Editing a nanobody against a Leptospira anti-sigma factor antagonist

Target, the Leptospira anti-sigma factor antagonist: MSTILHTDEDVVLDFTEISMSLDSATIGELMKFHSALESRNLQLQIRGVNKLIRTVFRLNKLDTILHLID

Starting nanobody binder, numbered sequentially: QVQLVESGGGLVQTGGSLRLSCAASGRLSSFLAAGWFRQAPGKEREFVSSINSRGDSTFYANSVKGRFTISRDNAKNTVYLQMNSLKAEDTAVYYCAAARLTPVGPLSEDFVSYWGQGTQVTVSS

Folding the sequences together gives this model.
């Protein structure tokens, strides 16, 4: 996996198709992308998060770090 | 840790066809996208095609549209690239890629979680 994202824009992930909880590898990748983008004053934004996934984010204290959007 | 293994490469004449397969040791349906990249000698690796987890959204590089078709078989945990009307410029090592997380749209190398070892495709006149 490359260590640096090359985008000049905020990144939007679409979780609409995700209906189950996230595993630790996926949470780790979310944090990696978040940190890489934050270091460049960009945001990782996530749309389509259902109630189950919001609860997972809250329990992992990710809801205050990640930018959940419509 | 997921392993991706490509197969189906080889030598083919211009105008011919090949079908590449990419078998995964993990569940590809839990990845938001899978796809194919290629690298010709002395060139940067370039996007060829990608497909989402459901198989209902596909993307192609302009240079391969109408000639290549990506598909997937989730029961066999495999992604395919059907390559028709092959040209000399299609000669390259083809790499399978899978992304746990990626934006909607063509798969970018920046988001690839796992790469295959590559399979050589050589198109001769």
């Amino acid at each position: 996996m490359s260590t640096i994202l090359h985008t000049d824009e905020d990144v939007v992930l679409d979780f609409t198709e995700i209906s189950m909880s996230l595993d630790s590898a996926t949470i780790g990748e979310l944090m990696k992308f978040h940190s890489a983008l934050e270091s460049r004053n960009l945001q990782l934004q996530i749309r389509g998060v259902n109630k189950l996934i919001r609860t997972v984010f809250r329990l992992n204290k990710l809801d205050t770090i990640l930018h959940l959007i419509d | 840790q997921v392993q991706l293994v490509e197969s189906g490469g080889g030598l083919v004449q211009t105008g011919g066809s090949l079908r590449l397969s990419c078998a995964a040791s993990g569940r590809l349906s839990s990845f938001l996208a899978a796809g194919w990249f290629r690298q010709a000698p002395g060139k940067e690796r370039e996007f060829v095609s990608s497909i989402n987890s459901r198989g209902d959204s596909t993307f192609y590089a302009n240079s391969v549209k109408g000639r290549f078709t990506i598909s997937r078989d989730n029961a066999k945990n495999t992604v395919y690239l059907q390559m028709n009307s092959l040209k000399a410029e299609d000669t390259a090592v083809y790499y399978c890629a899978a992304a746990r997380l990626t934006p909607v749209g063509p798969l970018s190398e920046d988001f690839v979680s796992y790469w295959g070892q590559g399979t050589q495709v050589t198109v001769s006149s």

All structures and outcomes here are computed predictions, not laboratory measurements.

Is Thr102→Leu likely to make the binder stickier toward the target?

Prediction: Yes, likely stickier. In the binder's CDR3 loop, threonine only grazes target Leu13, whereas leucine packs against target Asp14 and forms a backbone-to-backbone hydrogen bond with it. Binder Val104 pairs similarly with target Val12, suggesting that the loop settles along the target's strand. This candidate becomes the incumbent, the design to beat.

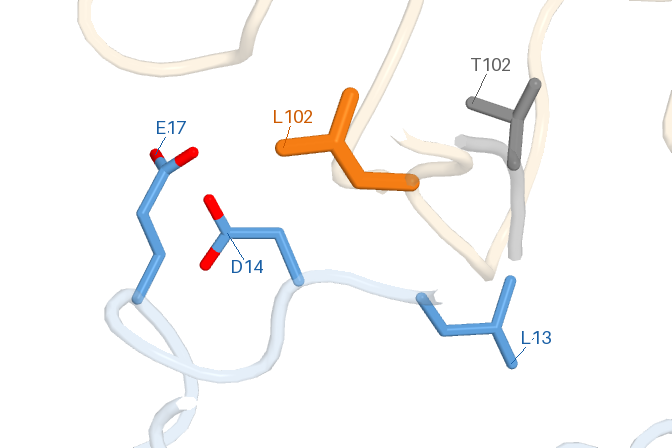
Thr102→Leu beside target Leu13, Asp14 and Glu17, with the old side chain gray, the new one orange and target residues blue. Dashes in these pictures mark polar contacts in a single prediction; some don't hold up in repeat predictions, and the text doesn't count them.

Is Arg100→Tyr/Pro103→Ile/Val104→Met/Asp110→Ile harmful or helpful to the complex?

Prediction: Very harmful. No reliable pose emerges. These CDR3 edits remove Arg100's salt bridge to target Glu29 and replace Asp110, which hydrogen-bonds to target His6, but no single edit can be blamed.

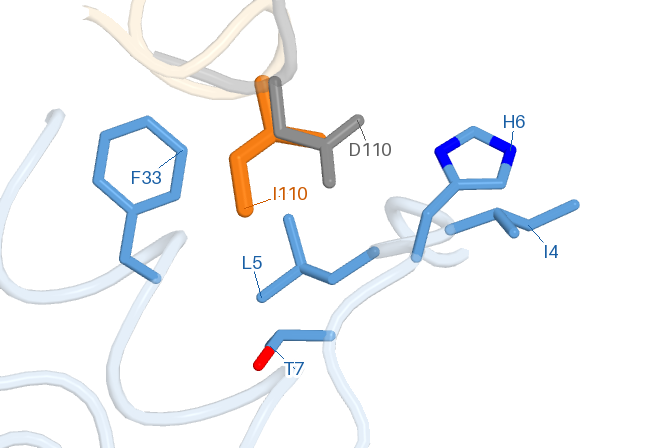
Asp110→Ile, overlaid on the incumbent's pose, near target Ile4, Leu5 and His6.

Does Leu102→Met reduce how well the binder holds onto the target?

Prediction: Yes, the hold is reduced. Methionine keeps the backbone bond to target Asp14 but loses the packing against it. The flexible, unbranched chain may fit less snugly than leucine.

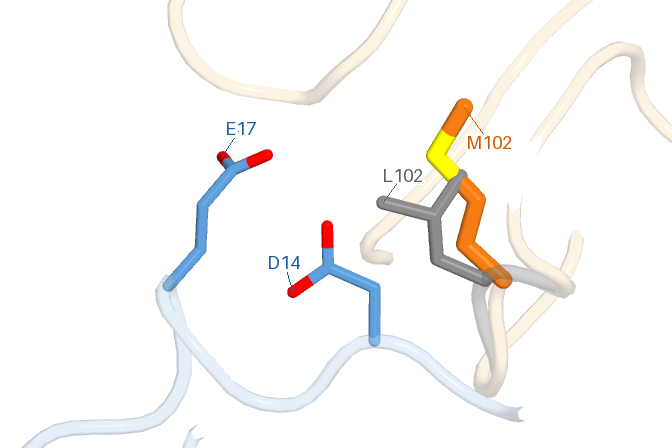
Leu102→Met near target Asp14 and Glu17.

True or false: Leu101→Gln would cost the binder some of its binding.

Prediction: True, much binding is lost, and the pose becomes uncertain. This CDR3 leucine nestles among target Leu13, Phe15, Leu30 and Phe33. That oily pocket probably offers little to glutamine's polar amide.

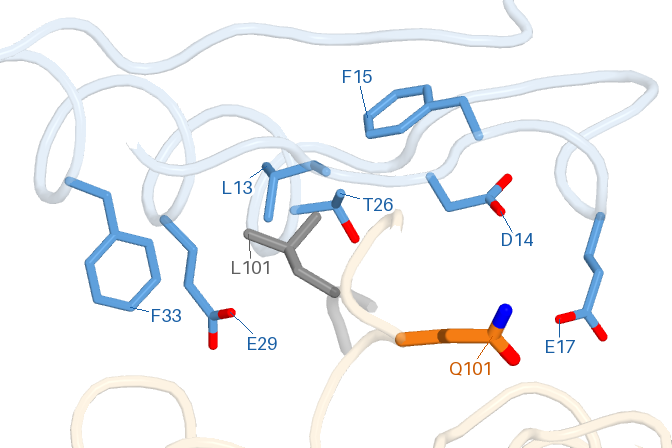
Leu101→Gln, overlaid on the incumbent's pose, near target Leu13, Phe15 and Phe33.

Could Arg100→Asp cost the binder some of its grip?

Prediction: Yes, the grip loosens sharply. Arginine lies against Ala25 and Glu29 on a target helix and forms a salt bridge with the latter. Aspartate makes no lasting contact, probably because it is short and shares the glutamate's negative charge.

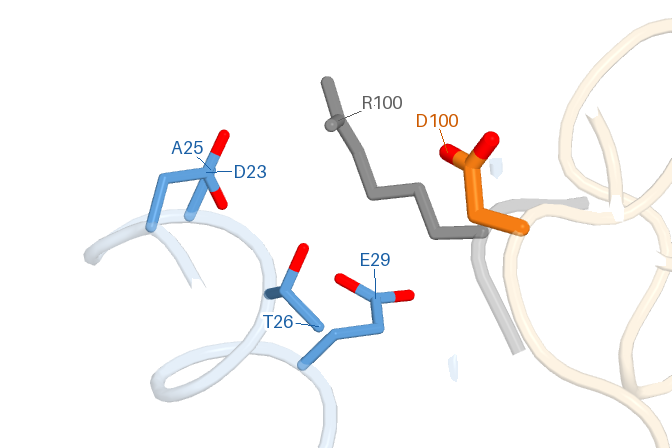
Arg100→Asp near target Asp23, Ala25 and Glu29.

What is the call on Ser108→Tyr: keep, cut, or indifferent?

Prediction: Keep; binding improves. This CDR3 serine has no stable contact, while tyrosine reaches target Leu5 and Val11. Its ring plausibly covers hydrophobic surface that serine leaves bare. This candidate is the new incumbent.

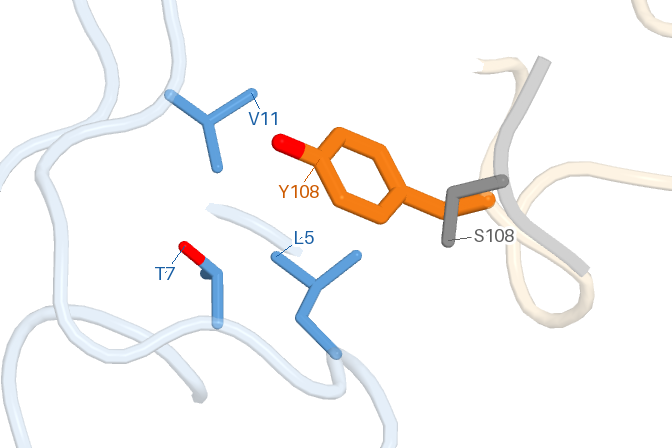
Ser108→Tyr near target Leu5, Thr7 and Val11.

Is Pro103→Val likely to make the binder stickier?

Prediction: No, likely less sticky. Proline only brushes target Val12 and Leu13, while valine packs against target Val11. Proline's value may lie in its rigid ring, which could shape the backbone between the strand-pairing binder residues 102 and 104.

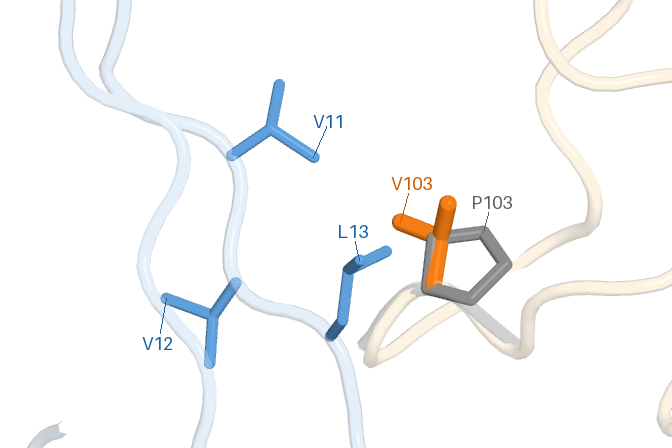
Pro103→Val beside target Val11, Val12 and Leu13.

Is Arg100→Asn/Leu101→Pro/Tyr108→Asn/Asp110→Glu harmful or helpful to the complex?

Prediction: Very harmful. The binder cannot be placed with confidence. It gives up the arginine that pairs with target Glu29, the pocket leucine and the ring over target Leu5 and Val11 together, so their shares cannot be separated.

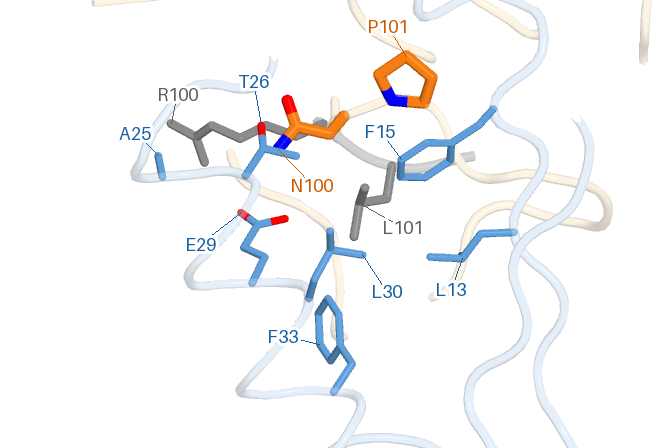
Leu101→Pro and Arg100→Asn, overlaid on the incumbent's pose, near target Phe15, Glu29 and Phe33.

Does Pro103→Gln weaken the binder's hold?

Prediction: Yes, the hold is greatly reduced. Like valine, glutamine gains packing against target Val11, yet binder Arg54 loses its backbone hydrogen bond to target Glu17. Again, loop shape may matter more than an added contact.

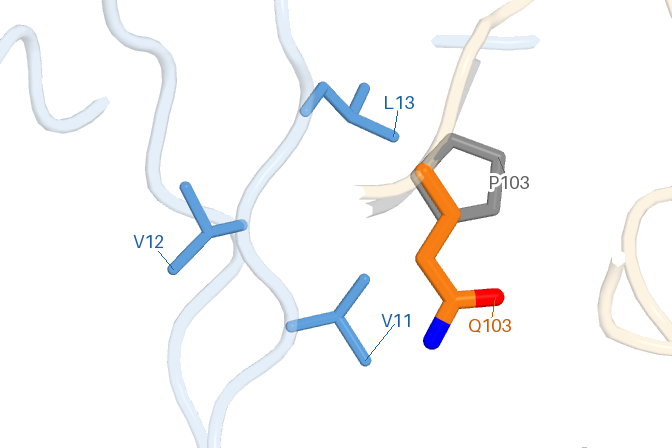
Pro103→Gln beside target Val11, Val12 and Leu13.

True or false: Val104→Pro/Asp110→Gln/Phe111→Leu/Ser113→Val would cost the binder some binding.

Prediction: True, much binding is lost. Proline has no amide hydrogen to donate, and the backbone bond to target Val12 disappears. Gln110 bonds to target His6 instead of the Ile4 and Leu5 backbone, Leu111 misses target Leu5, and Val113 cannot keep serine's hydrogen bond to target Glu29. Any of these could contribute.

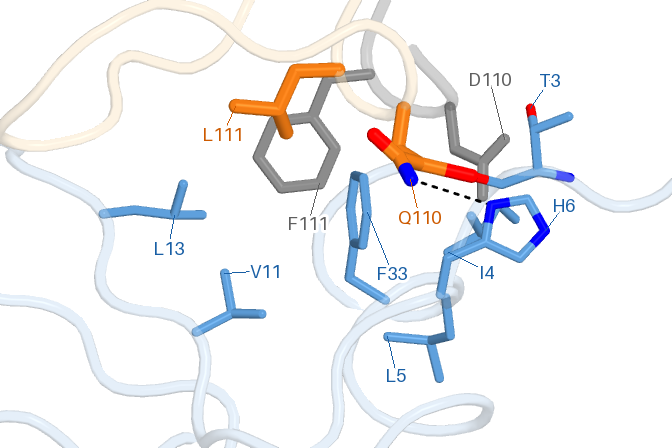
Asp110→Gln and Phe111→Leu near target Leu5, His6, Leu13 and Phe33.

Could Pro106→Arg cost the binder some grip?

Prediction: Yes, the grip loosens. Neither residue at this CDR3 position stays in contact with the target, so the effect is presumably indirect, perhaps through loop flexibility. Binder Asn52 and Arg54 both lose hydrogen bonds to target Glu17.

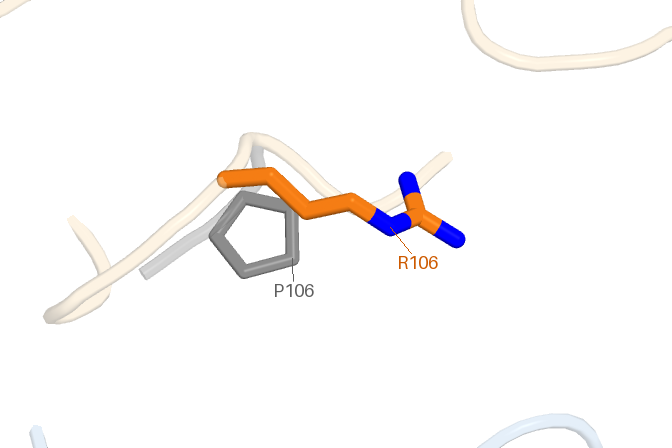
Pro106→Arg, with no target residue close enough to draw.

What is the call on Asp110→Val: keep, cut, or indifferent?

Prediction: Cut; binding worsens. Aspartate hydrogen-bonds to the backbone of target Ile4 and Leu5. Valine instead packs against target Thr3, Leu5 and Phe33, which apparently does not repay the loss of those polar bonds.

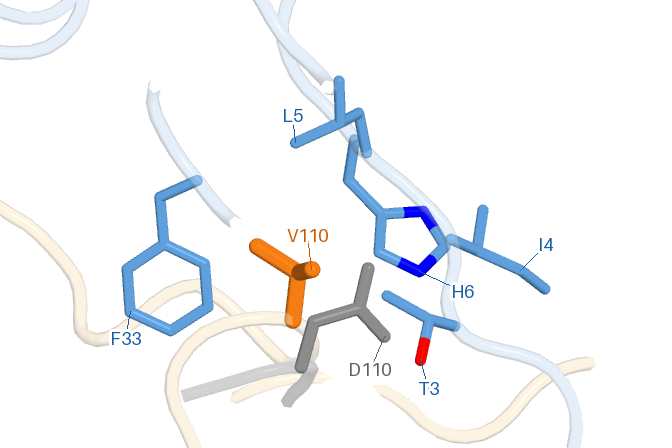
Asp110→Val near target Thr3, Ile4, Leu5 and Phe33.

Is Val104→Ser/Tyr108→Phe/Asp110→Glu/Phe111→Leu likely to make the binder stickier?

Prediction: No, likely less sticky. Ser104 keeps the backbone pairing with target Val12, and Glu110 bonds to the backbone of target Leu5 and His6. However, neither Phe108 nor Leu111 packs against target Leu5 as its predecessor does. Thinner coverage there is one possible cause.

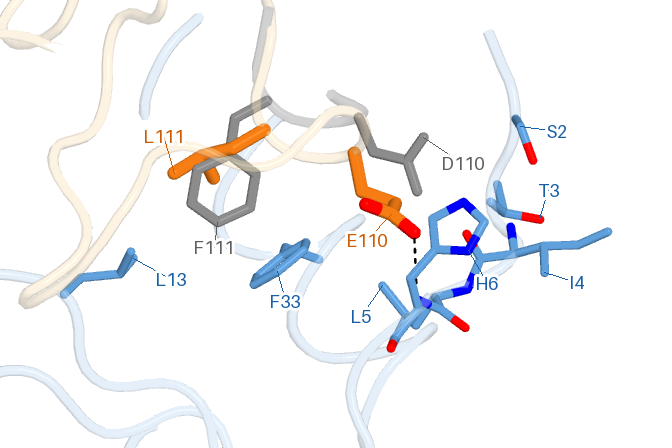
Asp110→Glu and Phe111→Leu near target Leu5, His6, Leu13 and Phe33.

Is Leu32→Ala/Ala34→Val/Ser53→Arg/Arg54→Ser harmful or helpful to the complex?

Prediction: Helpful. In CDR2, Arg53 hydrogen-bonds to target Glu17 where serine only skims it, and Ser54 keeps the backbone bond to Glu17 while trading arginine's packing for further hydrogen bonding. In CDR1, Ala32 gives up leucine's packing on target Ile18, and position 34 remains out of contact. The richer bonding may outweigh a newly close like charge, binder Asp56 beside Glu17, though no edit is isolated. All four pass into the new incumbent.

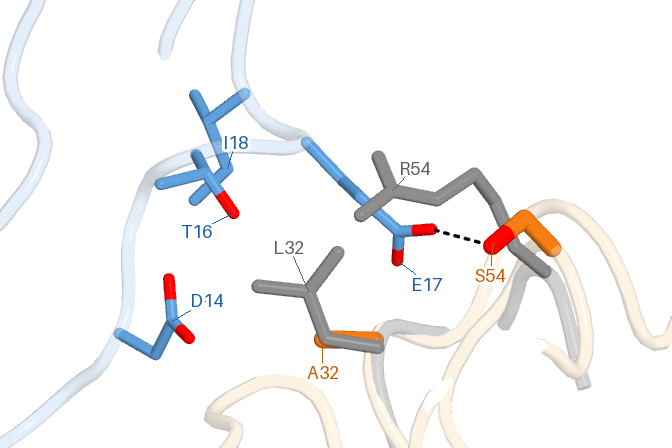
Arg54→Ser and Leu32→Ala near target Thr16, Glu17 and Ile18.

Does Ser54→Lys/Leu101→Met/Val104→Ala/Asp110→Tyr reduce the binder's hold?

Prediction: Yes, the hold is greatly reduced. Lys54 loses some of serine's hydrogen bonding to target Glu17, Met101 trades target Phe15 for Thr26 and Glu29, and Ala104 keeps valine's contacts. Tyr110 touches more surface but drops the bond to target Leu5's backbone. The cause cannot be singled out.

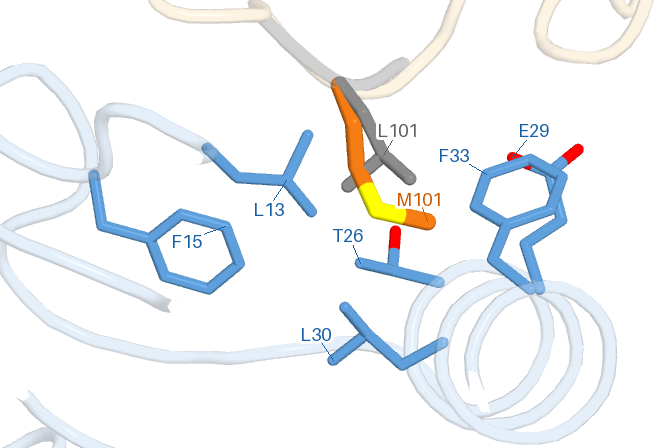
Leu101→Met among target Leu13, Phe15, Thr26, Leu30 and Phe33.

True or false: Leu102→Val would cost the binder some binding.

Prediction: True, much binding is lost. Valine keeps both the packing and the backbone bond with target Asp14, so local contacts do not explain the drop. Farther along the loop, binder Asp110 loses its bond to target Leu5's backbone.

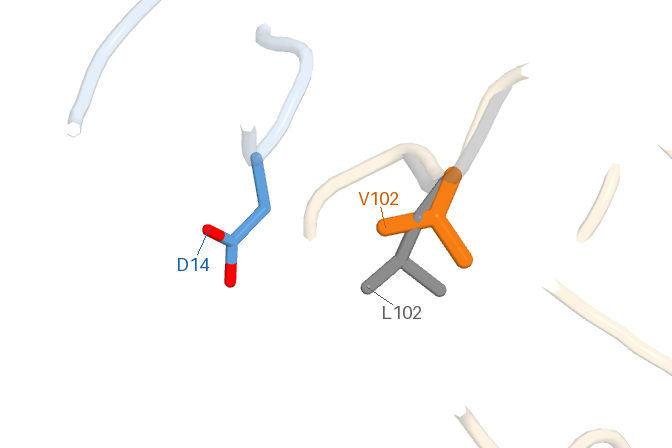
Leu102→Val beside target Asp14.

Could Pro103→Trp/Val104→Asp/Asp110→His/Phe111→Tyr cost the binder some grip?

Prediction: Yes, the grip loosens sharply, leaving no trustworthy pose. Bulk replaces the proline, a charge replaces the valine against target Val12, Asp110 is lost, and a hydroxyl joins the ring that meets target Leu5, Leu13 and Phe33. Each is a plausible liability.

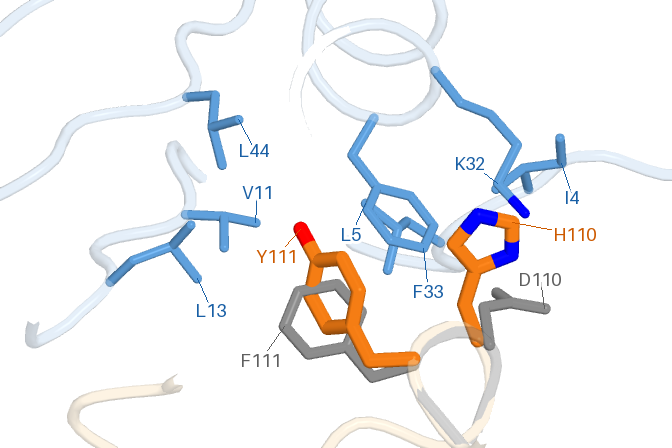
Asp110→His and Phe111→Tyr, overlaid on the incumbent's pose, near target Leu5, Leu13 and Phe33.

What is the call on Tyr108→Ser: keep, cut, or indifferent?

Prediction: Cut; binding worsens greatly. Restoring serine removes the packing on target Leu5 and Val11, and binder Asp110 loses its contacts with target Ile4, Leu5 and Phe33. Tyrosine thus seems both to cover a hydrophobic patch and to position its neighbor.

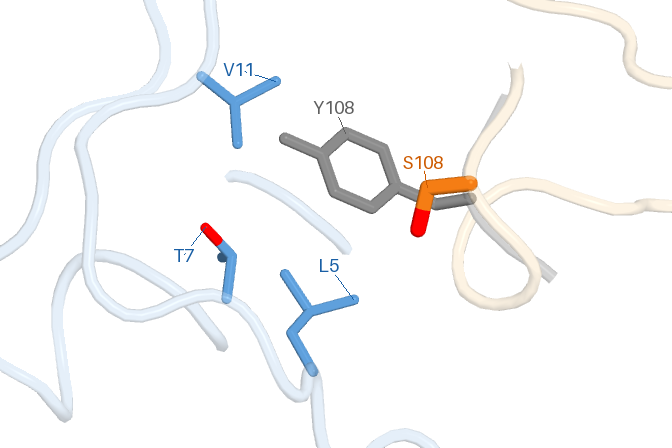
Tyr108→Ser near target Leu5, Thr7 and Val11.

The best design carries Leu32→Ala/Ala34→Val/Ser53→Arg/Arg54→Ser/Thr102→Leu/Ser108→Tyr. It is predicted to bind far better than the start, with a confidently modelled interface.

Its sequence is: QVQLVESGGGLVQTGGSLRLSCAASGRLSSFAAVGWFRQAPGKEREFVSSINRSGDSTFYANSVKGRFTISRDNAKNTVYLQMNSLKAEDTAVYYCAAARLLPVGPLYEDFVSYWGQGTQVTVSS

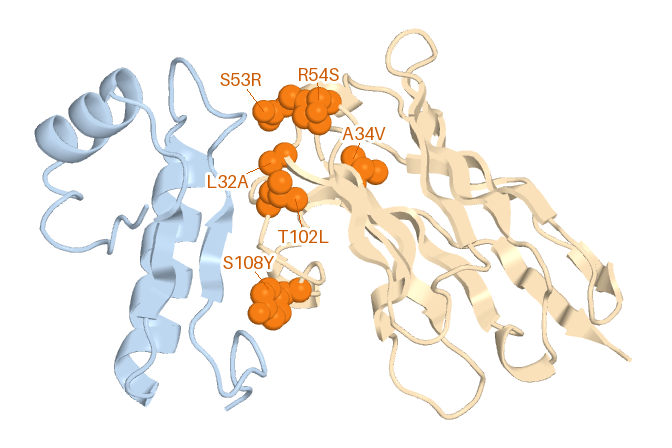
The final complex, with the target pale blue, the binder pale orange and side chains that differ from the start as orange spheres.

Against this target, the predictions favor an interface carried mainly by CDR3: a long, positive Arg100 for target Glu29, a hydrophobic Leu101 in the pocket of target Leu13, Phe15, Leu30 and Phe33, and Leu102 and Val104 pairing backbones with the target's strand. They favor a tyrosine ring at 108 over target Leu5 and Val11, and Asp110 accepting a hydrogen bond from the target's backbone. Phe111 adds hydrophobic packing, and CDR2 residues 52 to 54 hydrogen-bond to target Glu17, although the evidence for these comes only from contacts and combined edits.

The predictions disfavor a negative charge at binder position 100, a polar group at 101, methionine or valine at 102, a small serine at 108, and trading Asp110's hydrogen bonding for hydrophobic contact. They also favor leaving Pro103 and Pro106 in place, however little these touch the target.